# Minibinder variants against a bacterial dehydratase

The target is a bacterial dehydratase.

Target sequence: MNHAPDFDRIQVGDALPAFETPPLSRLSLALYCGASGDHNPIHVDTDFAKAAGLSDVIAHGMLSMAWLGRVLTDWAPPSALREFGVRFSAVTHVGDRITCSSQVLEKFERAGEHCVRLALTATDQRHQVKLTGDAVIALSGPVAGASHAV

Starting binder sequence: GDDLPDQPVRVRFIVDGESEEVIVEDDRNAEPGASSFYEFLMEIFARSRDLRDFPNPRLDPYGDPSRPSSVGSTVRIRPEPLSPEEAAAARAR

Here is the predicted structure of the unmutated complex.
Amino acid sequence: MNHAPDFDRIQVGDALPAFETPPLSRLSLALYCGASGDHNPIHVDTDFAKAAGLSDVIAHGMLSMAWLGRVLTDWAPPSALREFGVRFSAVTHVGDRITCSSQVLEKFERAGEHCVRLALTATDQRHQVKLTGDAVIALSGPVAGASHAV
Amino acid sequence: GDDLPDQPVRVRFIVDGESEEVIVEDDRNAEPGASSFYEFLMEIFARSRDLRDFPNPRLDPYGDPSRPSSVGSTVRIRPEPLSPEEAAAARAR
């Protein structure tokens, strides 16, 4: 499943398979809090969040980036990742369902590697954009000189 | 097939233009069905926490609700495998 896609078969504009989260739960945030070591009470303590003017706890930014990263790692091995960057556009709230999607922006060569640049977007159930970003994945093409031509 | 070798990886972690580098090992023993990239990010965050100044609320884009401009923050990761020589030096530390 984690075999890198064939560079020569990829076209600019291709969409990667999407990933959709279950509705965000406070349990998921508590588990991520423990696993990540990000113990900020804004993510797990509803009294703290309300005192800060929020209606409820909010997701960690890095948790939502990790969800977006699953689009990449479901498509190519983690070792193929060269860049992954996001911009946080809106807070993710308890109950949100997040759809993570990607589209091929360009194909190029860099440092002797066949690369693709991918656009990344995470949107909620109301179509609000939560994250935008991009990634660079290094892909192998067919082995040079192999008898297994196209 | 194309599994990453069990060796340390250099990762540049850039938040709003400020960067740090950490050395992490890619753990291929993650539970079945878990994303190795998700595990990789969790390891990076946990390893940064071993530094005296982490977690820094400024590194969590939603960690200070009194700062409305935290929406719009950026995070970029540039993973880079170490050479065998670099990896050996890192393990010796």
């Amino acid at each position: 499943m984690n075999h890198a896609p064939d560079f020569d078969r990829i076209q600019v504009g291709d969409a990667l398979p999407a990933f959709e989260t279950p509705p965000l739960s406070r349990l998921s945030l508590a588990l991520y809090c423990g696993a990540s070591g990000d113990h900020n009470p804004i993510h797990v303590d509803t009294d703290f969040a309300k005192a800060a003017g929020l209606s409820d706890v909010i997701a960690h930014g890095m948790l939502s980036m990790a969800w977006l990263g699953r689009v990449l790692t479901d498509w190519a091995p983690p070792s193929a990742l060269r860049e992954f960057g996001v911009r946080f556009s809106a807070v993710t709230h308890v109950g949100d369902r997040i759809t993570c999607s990607s589209q091929v922006l360009e194909k190029f060569e860099r440092a002797g590697e066949h690369c693709v640049r991918l656009a990344l977007t995470a949107t909620d159930q109301r179509h609000q954009v939560k994250l935008t970003g991009d990634a660079v994945i290094a892909l192998s093409g067919p082995v040079a000189g192999a008898s297994h031509a196209v | 097939g194309d599994d990453l070798p069990d060796q340390p990886v250099r990762v540049r972690f850039i938040v709003d233009g400020e960067s740090e580098e950490v050395i992490v090992e890619d753990d291929r023993n993650a539970e079945p069905g878990a994303s190795s990239f998700y595990e990789f990010l969790m390891e990076i965050f946990a390893r940064s926490r071993d530094l005296r100044d982490f977690p820094n609320p400024r590194l969590d884009p939603y960690g200070d609700p009194s700062r409305p401009s935290s929406v719009g923050s950026t995070v970029r990761i540039r993973p880079e495998p170490l050479s065998p020589e670099e990896a050996a030096a890192a393990r010796a530390r």

All structures and changes in binding here are computed, not measured.

## Strand 3 and helix 1

The first variant is G1I+I77P, and in its presence predicted binding to the target appears diminished. Binder G1, in a loop, has no lasting target contact. Binder I77, in strand 3, rests against target M65 and shares a backbone hydrogen bond with target F84. The variant cannot be placed reliably on the target. Proline lacks the amide hydrogen used in strand pairing, which makes I77P the likelier cause, although it is not tested alone. The starting design remains the incumbent.

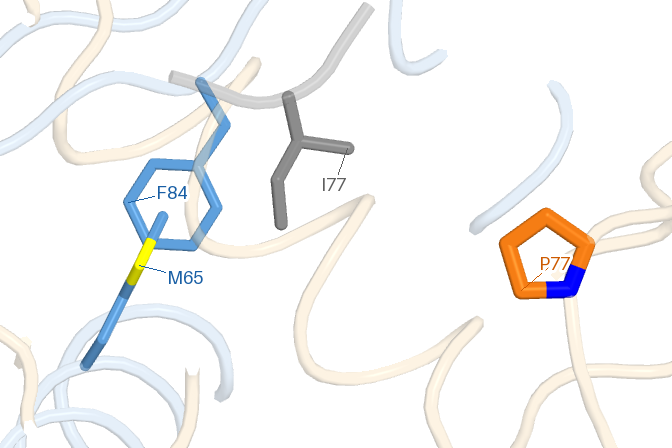
I77P laid onto the earlier pose, with the old side chain gray, the new one orange, and target M65 and F84 blue. Each close-up shows one of several predicted models, with close polar atoms joined by dashes; only those that persist from model to model count as bonds in the text.

Next comes F45S+I77K, whose likely effect is weaker computed binding. Binder F45, in helix 1, only grazes target S36 beforehand, and again the variant has no dependable pose. Lysine can still pair through its backbone, but it would bring a charge beside the nonpolar target M65. Losing the phenylalanine ring might also loosen the binder's own fold. Either mutation could be responsible, and neither is kept.

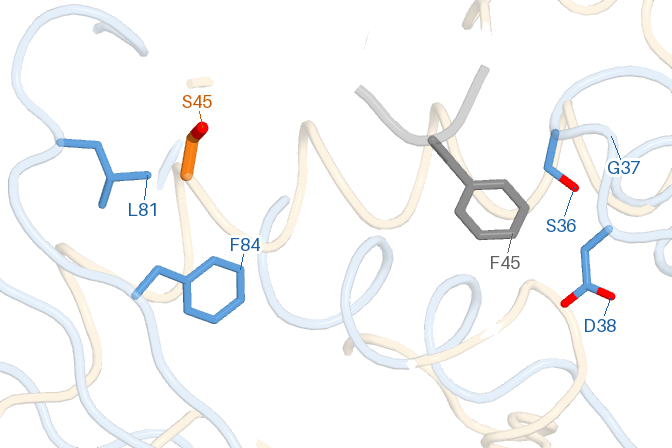
F45S laid onto the earlier pose, with target S36, G37, D38, L81 and F84.

Swapped into the incumbent, L4Y+Y38Q does little to alter predicted binding. Binder loop position 4 makes no consistent contact with either side chain. In helix 1, Y38 lies against target A66, whereas Q38 just brushes target R70 and T73. Binder M42 also loses target A35 and S36. These helix contacts seem to contribute little, and the incumbent stays.

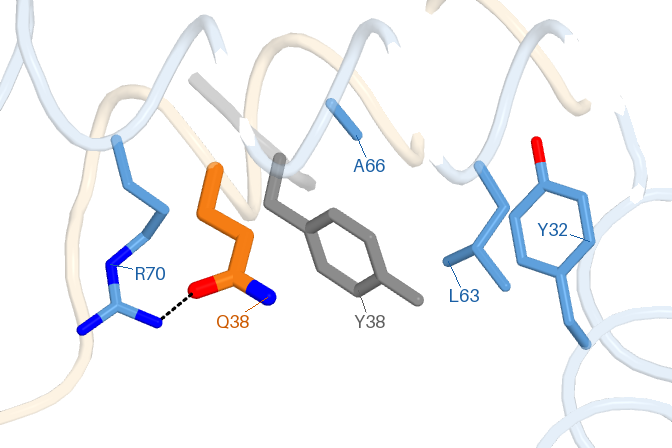
Y38Q with target Y32, L63, A66 and R70.

In the presence of F37Q+P79A, modelled binding appears unaffected. The ring of binder F37, in helix 1, sits among target G69, T73, L81 and F84. Glutamine keeps only target T73 and adds a hydrogen bond to target N2. In strand 3, P79A exchanges contact with target L81 for a backbone hydrogen bond with target R82. As the pose shifts, binder V9 reaches target S79, binder L41 moves from target A66 to G69 and T73, and binder M42 leaves target A35 and S36. Gains and losses may cancel, and the pair is not kept.

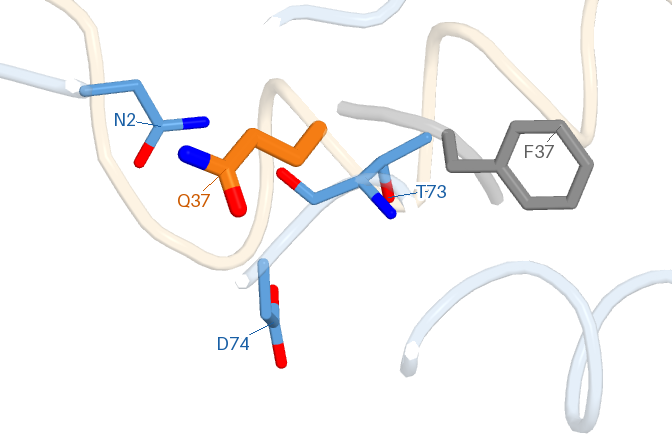
F37Q with target N2, T73 and D74, the old binder laid onto the new pose.

The likely effect of R78I+P79V is that predicted binding gets stronger. Both mutations lie in strand 3. Binder R78 leans on target E83, while I78 only skims target R82. Binder V79 retains proline's contact with target L81 and adds both packing and a backbone hydrogen bond with target R82. In the shifted pose, binder F37 and V71 gain target P78 and A90 respectively, binder R76 nears the like-charged target R117, and binder M42 loses target A35 and S36.

Replacing proline frees an amide to extend the strand pairing. Alanine also bonds to target R82, without a net gain alongside F37Q, so the preference of valine and isoleucine for strands may matter too. Their shares cannot be separated, and both enter the incumbent.

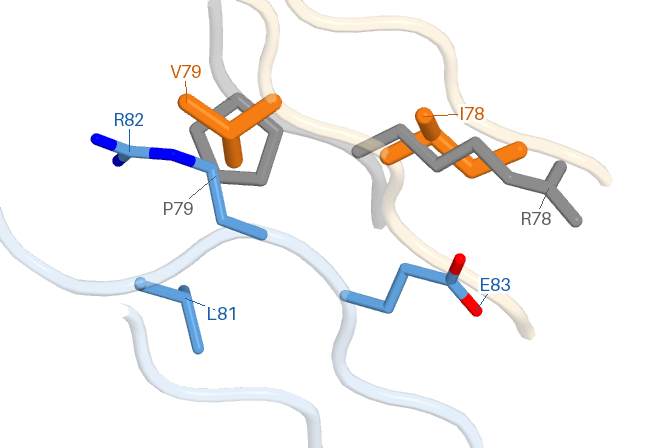
R78I+P79V with target L81, R82 and E83.

## Strand 2, helix 2 and the loop beyond it

Swapped into the incumbent, D26I boosts predicted binding. Binder D26, in strand 2, has no regular partner on the target, but I26 settles against target P78 and S79. A nonpolar side chain probably suits the proline ring better than a carboxylate, which is costly to strip of water. The pose adjusts: binder G33 gains a backbone hydrogen bond with target T73, binder F37 trades target P78 for F84, and binder F45 and P68 lose target A66 and V91 respectively. D26I is carried forward.

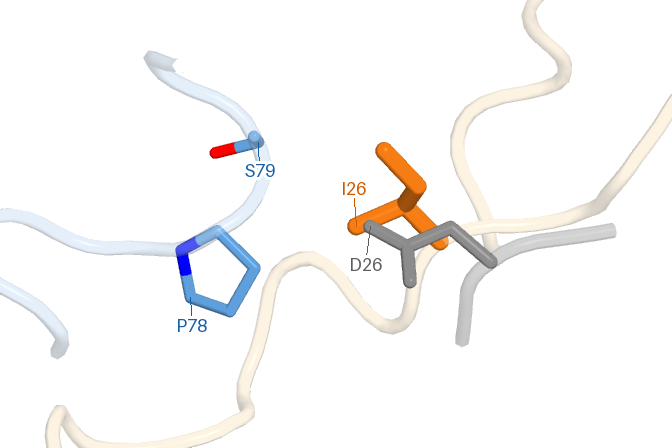
D26I with target P78 and S79.

With Y62R present, computed binding appears about the same. Binder Y62 reaches from a loop to target H60, G61, F88 and V91, and hydrogen-bonds to the backbone of target A90. Arginine holds none of these contacts. The pose moves, binder I26 loses target P78, and binder R49 loses a hydrogen bond to the backbone of target S36. The contacts do not explain why this costs so little. The incumbent keeps Y62.

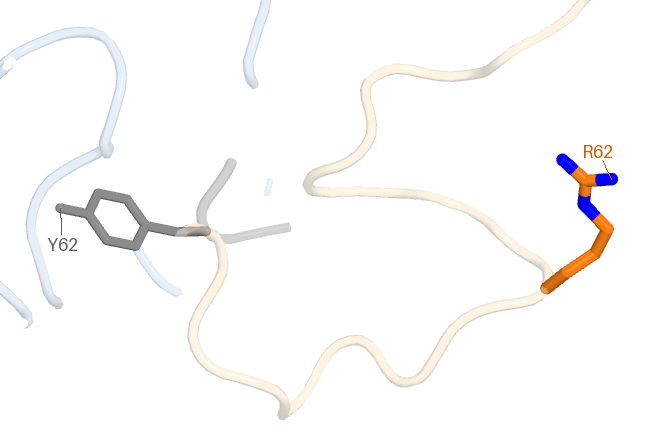
Y62R, the old binder laid onto the new pose, with no target residue close enough to draw.

The expected effect of P55V is that binding gets much stronger. Binder P55, in helix 2, has no sustained contact, whereas V55 meets target M62, a flexible, nonpolar partner for its methyl groups. Neighbouring binder N56 now touches target D38 and hydrogen-bonds to the backbone of target S36, a bond binder R49 gives up. Binder Y38 gains target L63, while binder F45 leaves target M62. The large gain plausibly combines new hydrophobic contact with a helix relieved of proline's constraints. P55V joins the incumbent.

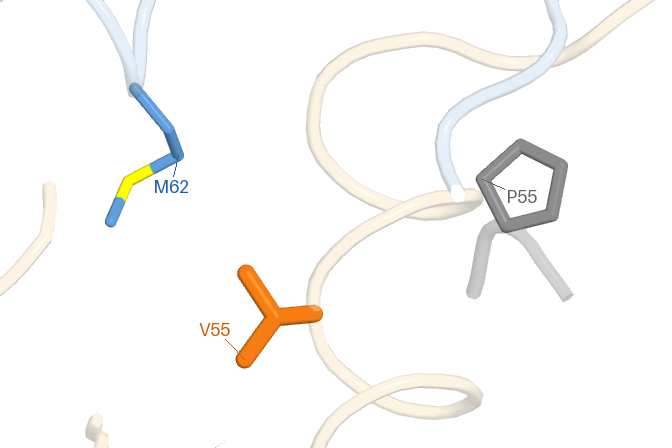
P55V with target M62, the old binder laid onto the new pose.

## The loop before helix 1

Introduced into the incumbent, E31L+P32A impairs predicted binding. Binder position 31 is marginal either way: glutamate grazes target P77 and P78, and leucine grazes target P78 and S79. Binder P32, however, nestles among target H3, W75, A76 and P77, and alanine loses that whole patch. Removing the ring, which both fills space and stiffens the loop, is the more plausible cause, though E31L may contribute. Neither mutation is kept.

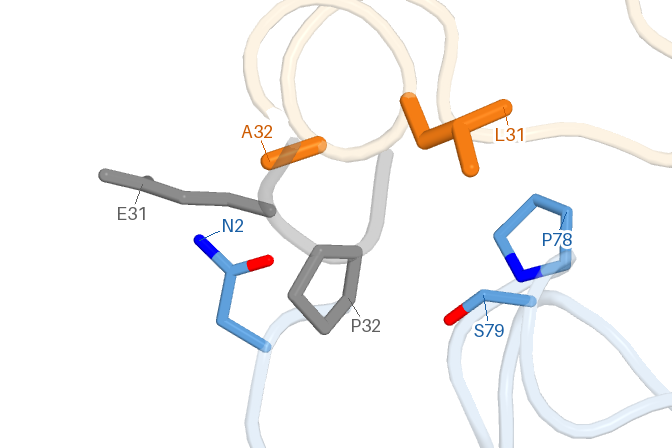
E31L+P32A with target N2, P78 and S79, the old binder laid onto the new pose.

In the presence of G33K, modelled binding appears unchanged. Binder K33 preserves glycine's backbone pairing with target T73 and adds further backbone hydrogen bonding to it. Binder A34 gains target R70, T73 and D74, but binder Y38 loses target L63 and A66, and binder D60 loses its packing with target D38. Position 33 seems to work through its backbone, so the incumbent retains glycine.

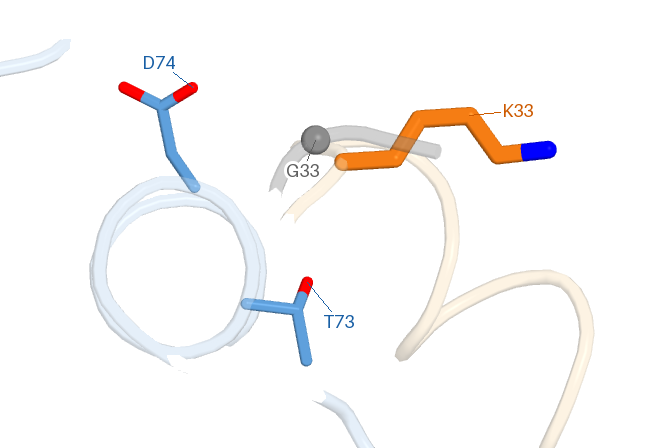
G33K with target T73 and D74.

## The approach to strand 3

The likely effect of S73M is that computed binding gets neither stronger nor weaker. Serine and methionine make the same backbone hydrogen bond from strand 3 to target F88. The longer side chain finds no new partner, which suggests that hydrophobic bulk needs a surface to meet before it helps. The incumbent stands.

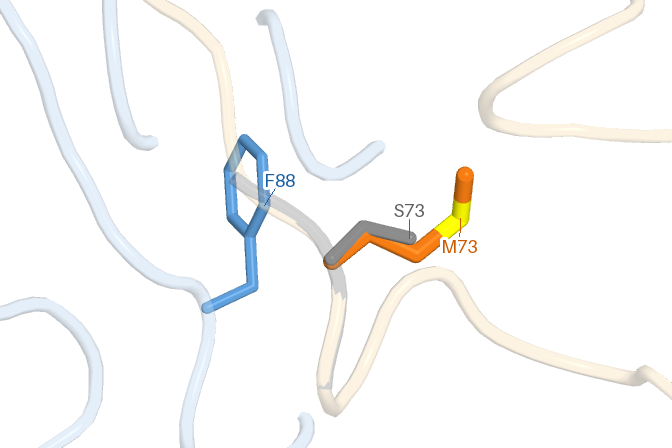
S73M with target F88.

Swapped into the incumbent, A30V+S70W leaves predicted binding about level. Both positions are in loops. Binder V30 keeps alanine's contact with target P78 and adds a hydrogen bond from its backbone to target N2. Binder W70 keeps serine's contact with target F88 and extends to target G61, while binder V71 loses target V91. The additions may be too peripheral to matter, or offset by that loss, and neither is adopted.

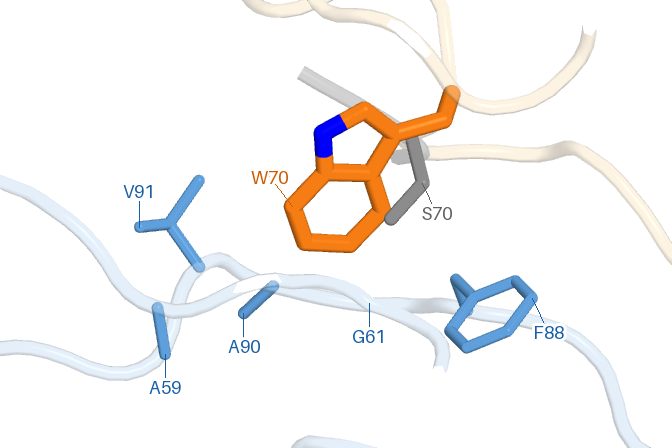
S70W with target A59, G61, F88, A90 and V91.

## Helix 1 and the loops

In the presence of Y38R+Y62R, predicted binding appears unaffected. Binder Y38 now contacts target Y32, L63 and A66. Arginine retains target Y32 and A66, perhaps through its long aliphatic stem. Binder Y62, which in this incumbent rests on target N40 and P41, again disengages when it becomes arginine. Neither ring seems essential, and the incumbent is unchanged.

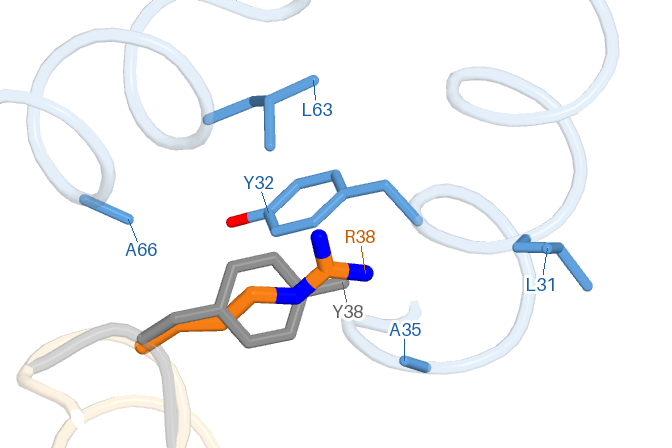
Y38R with target L31, Y32, A35, L63 and A66.

The expected effect of E31S+S36Q is neither stronger nor weaker binding. In the loop before helix 1, binder S31 brushes target P77 and P78 just as glutamate does. Binder S36 only skims target T73, while Q36 sits against target T73 and P78. Binder G33 and A34 gain contacts around target T73, but binder Y38 loses target L63 and A66, and binder D60 no longer rests against target D38. The tolerance at position 31 supports P32A as the cause of the earlier loss. The pair is not kept.

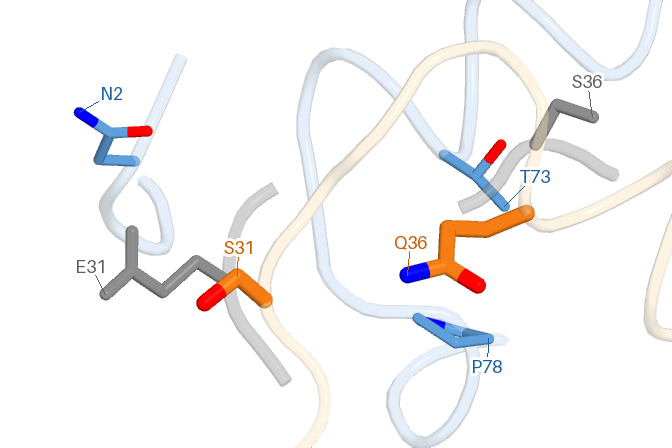
E31S+S36Q with target N2, T73 and P78.

Swapped into the incumbent, Y38H does not appreciably alter modelled binding. The smaller ring keeps target Y32 and A66 but loses target L63. Together with the glutamine and arginine variants, this suggests that binder position 38 is permissive. The incumbent keeps tyrosine.

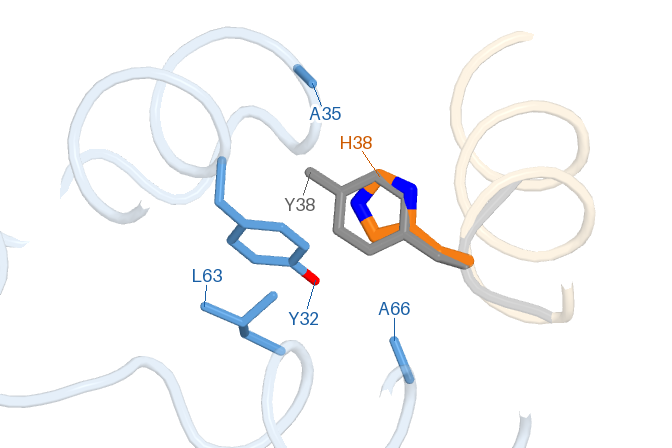
Y38H with target Y32, A35, L63 and A66.

## The whole interface

The best design overall carries D26I+P55V+R78I+P79V. It is predicted to bind far better than the start, with a confidently modelled interface.

Final binder sequence: GDDLPDQPVRVRFIVDGESEEVIVEIDRNAEPGASSFYEFLMEIFARSRDLRDFVNPRLDPYGDPSRPSSVGSTVRIIVEPLSPEEAAAARAR

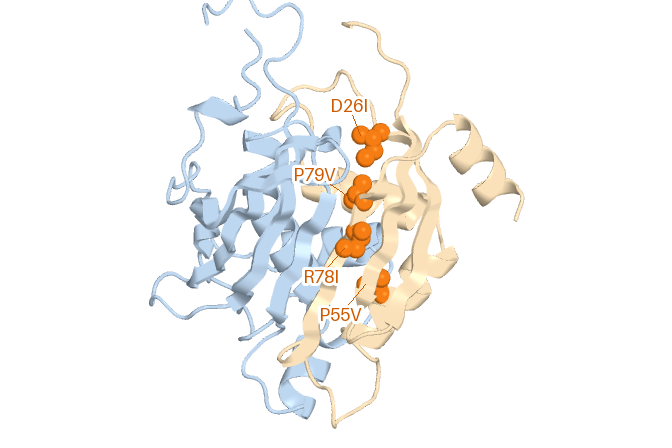
The whole final complex, with the target pale blue, the binder pale orange, and side chains that differ from the start as orange spheres.

The predictions favor a binder whose strand 3 pairs with target F88, V86, F84 and R82 through the backbones of binder G72, S73, V75, I77 and V79. Branched, nonpolar side chains suit binder positions 75, 77 and 79, covering target M62, M65 and L81. Binder R76 forms salt bridges with target E83 and D134, though their value is untested.

Beside the strand, the predictions favor compact hydrophobic residues: valine at binder position 55 against target M62, and isoleucine at 26 near target S79. They also favor keeping binder P32 against target W75 to P77. Binder positions 33, 38, 62 and 73 tolerate the substitutions tried without benefiting from them.

The changes to avoid, each seen only within a pair, are proline or lysine at binder position 77, loss of the ring at 32, and possibly serine at 45. Proline seems to depend on its setting: it is favored in the loop where its ring fits the target, and disfavored in helix 2 and the pairing stretch of strand 3.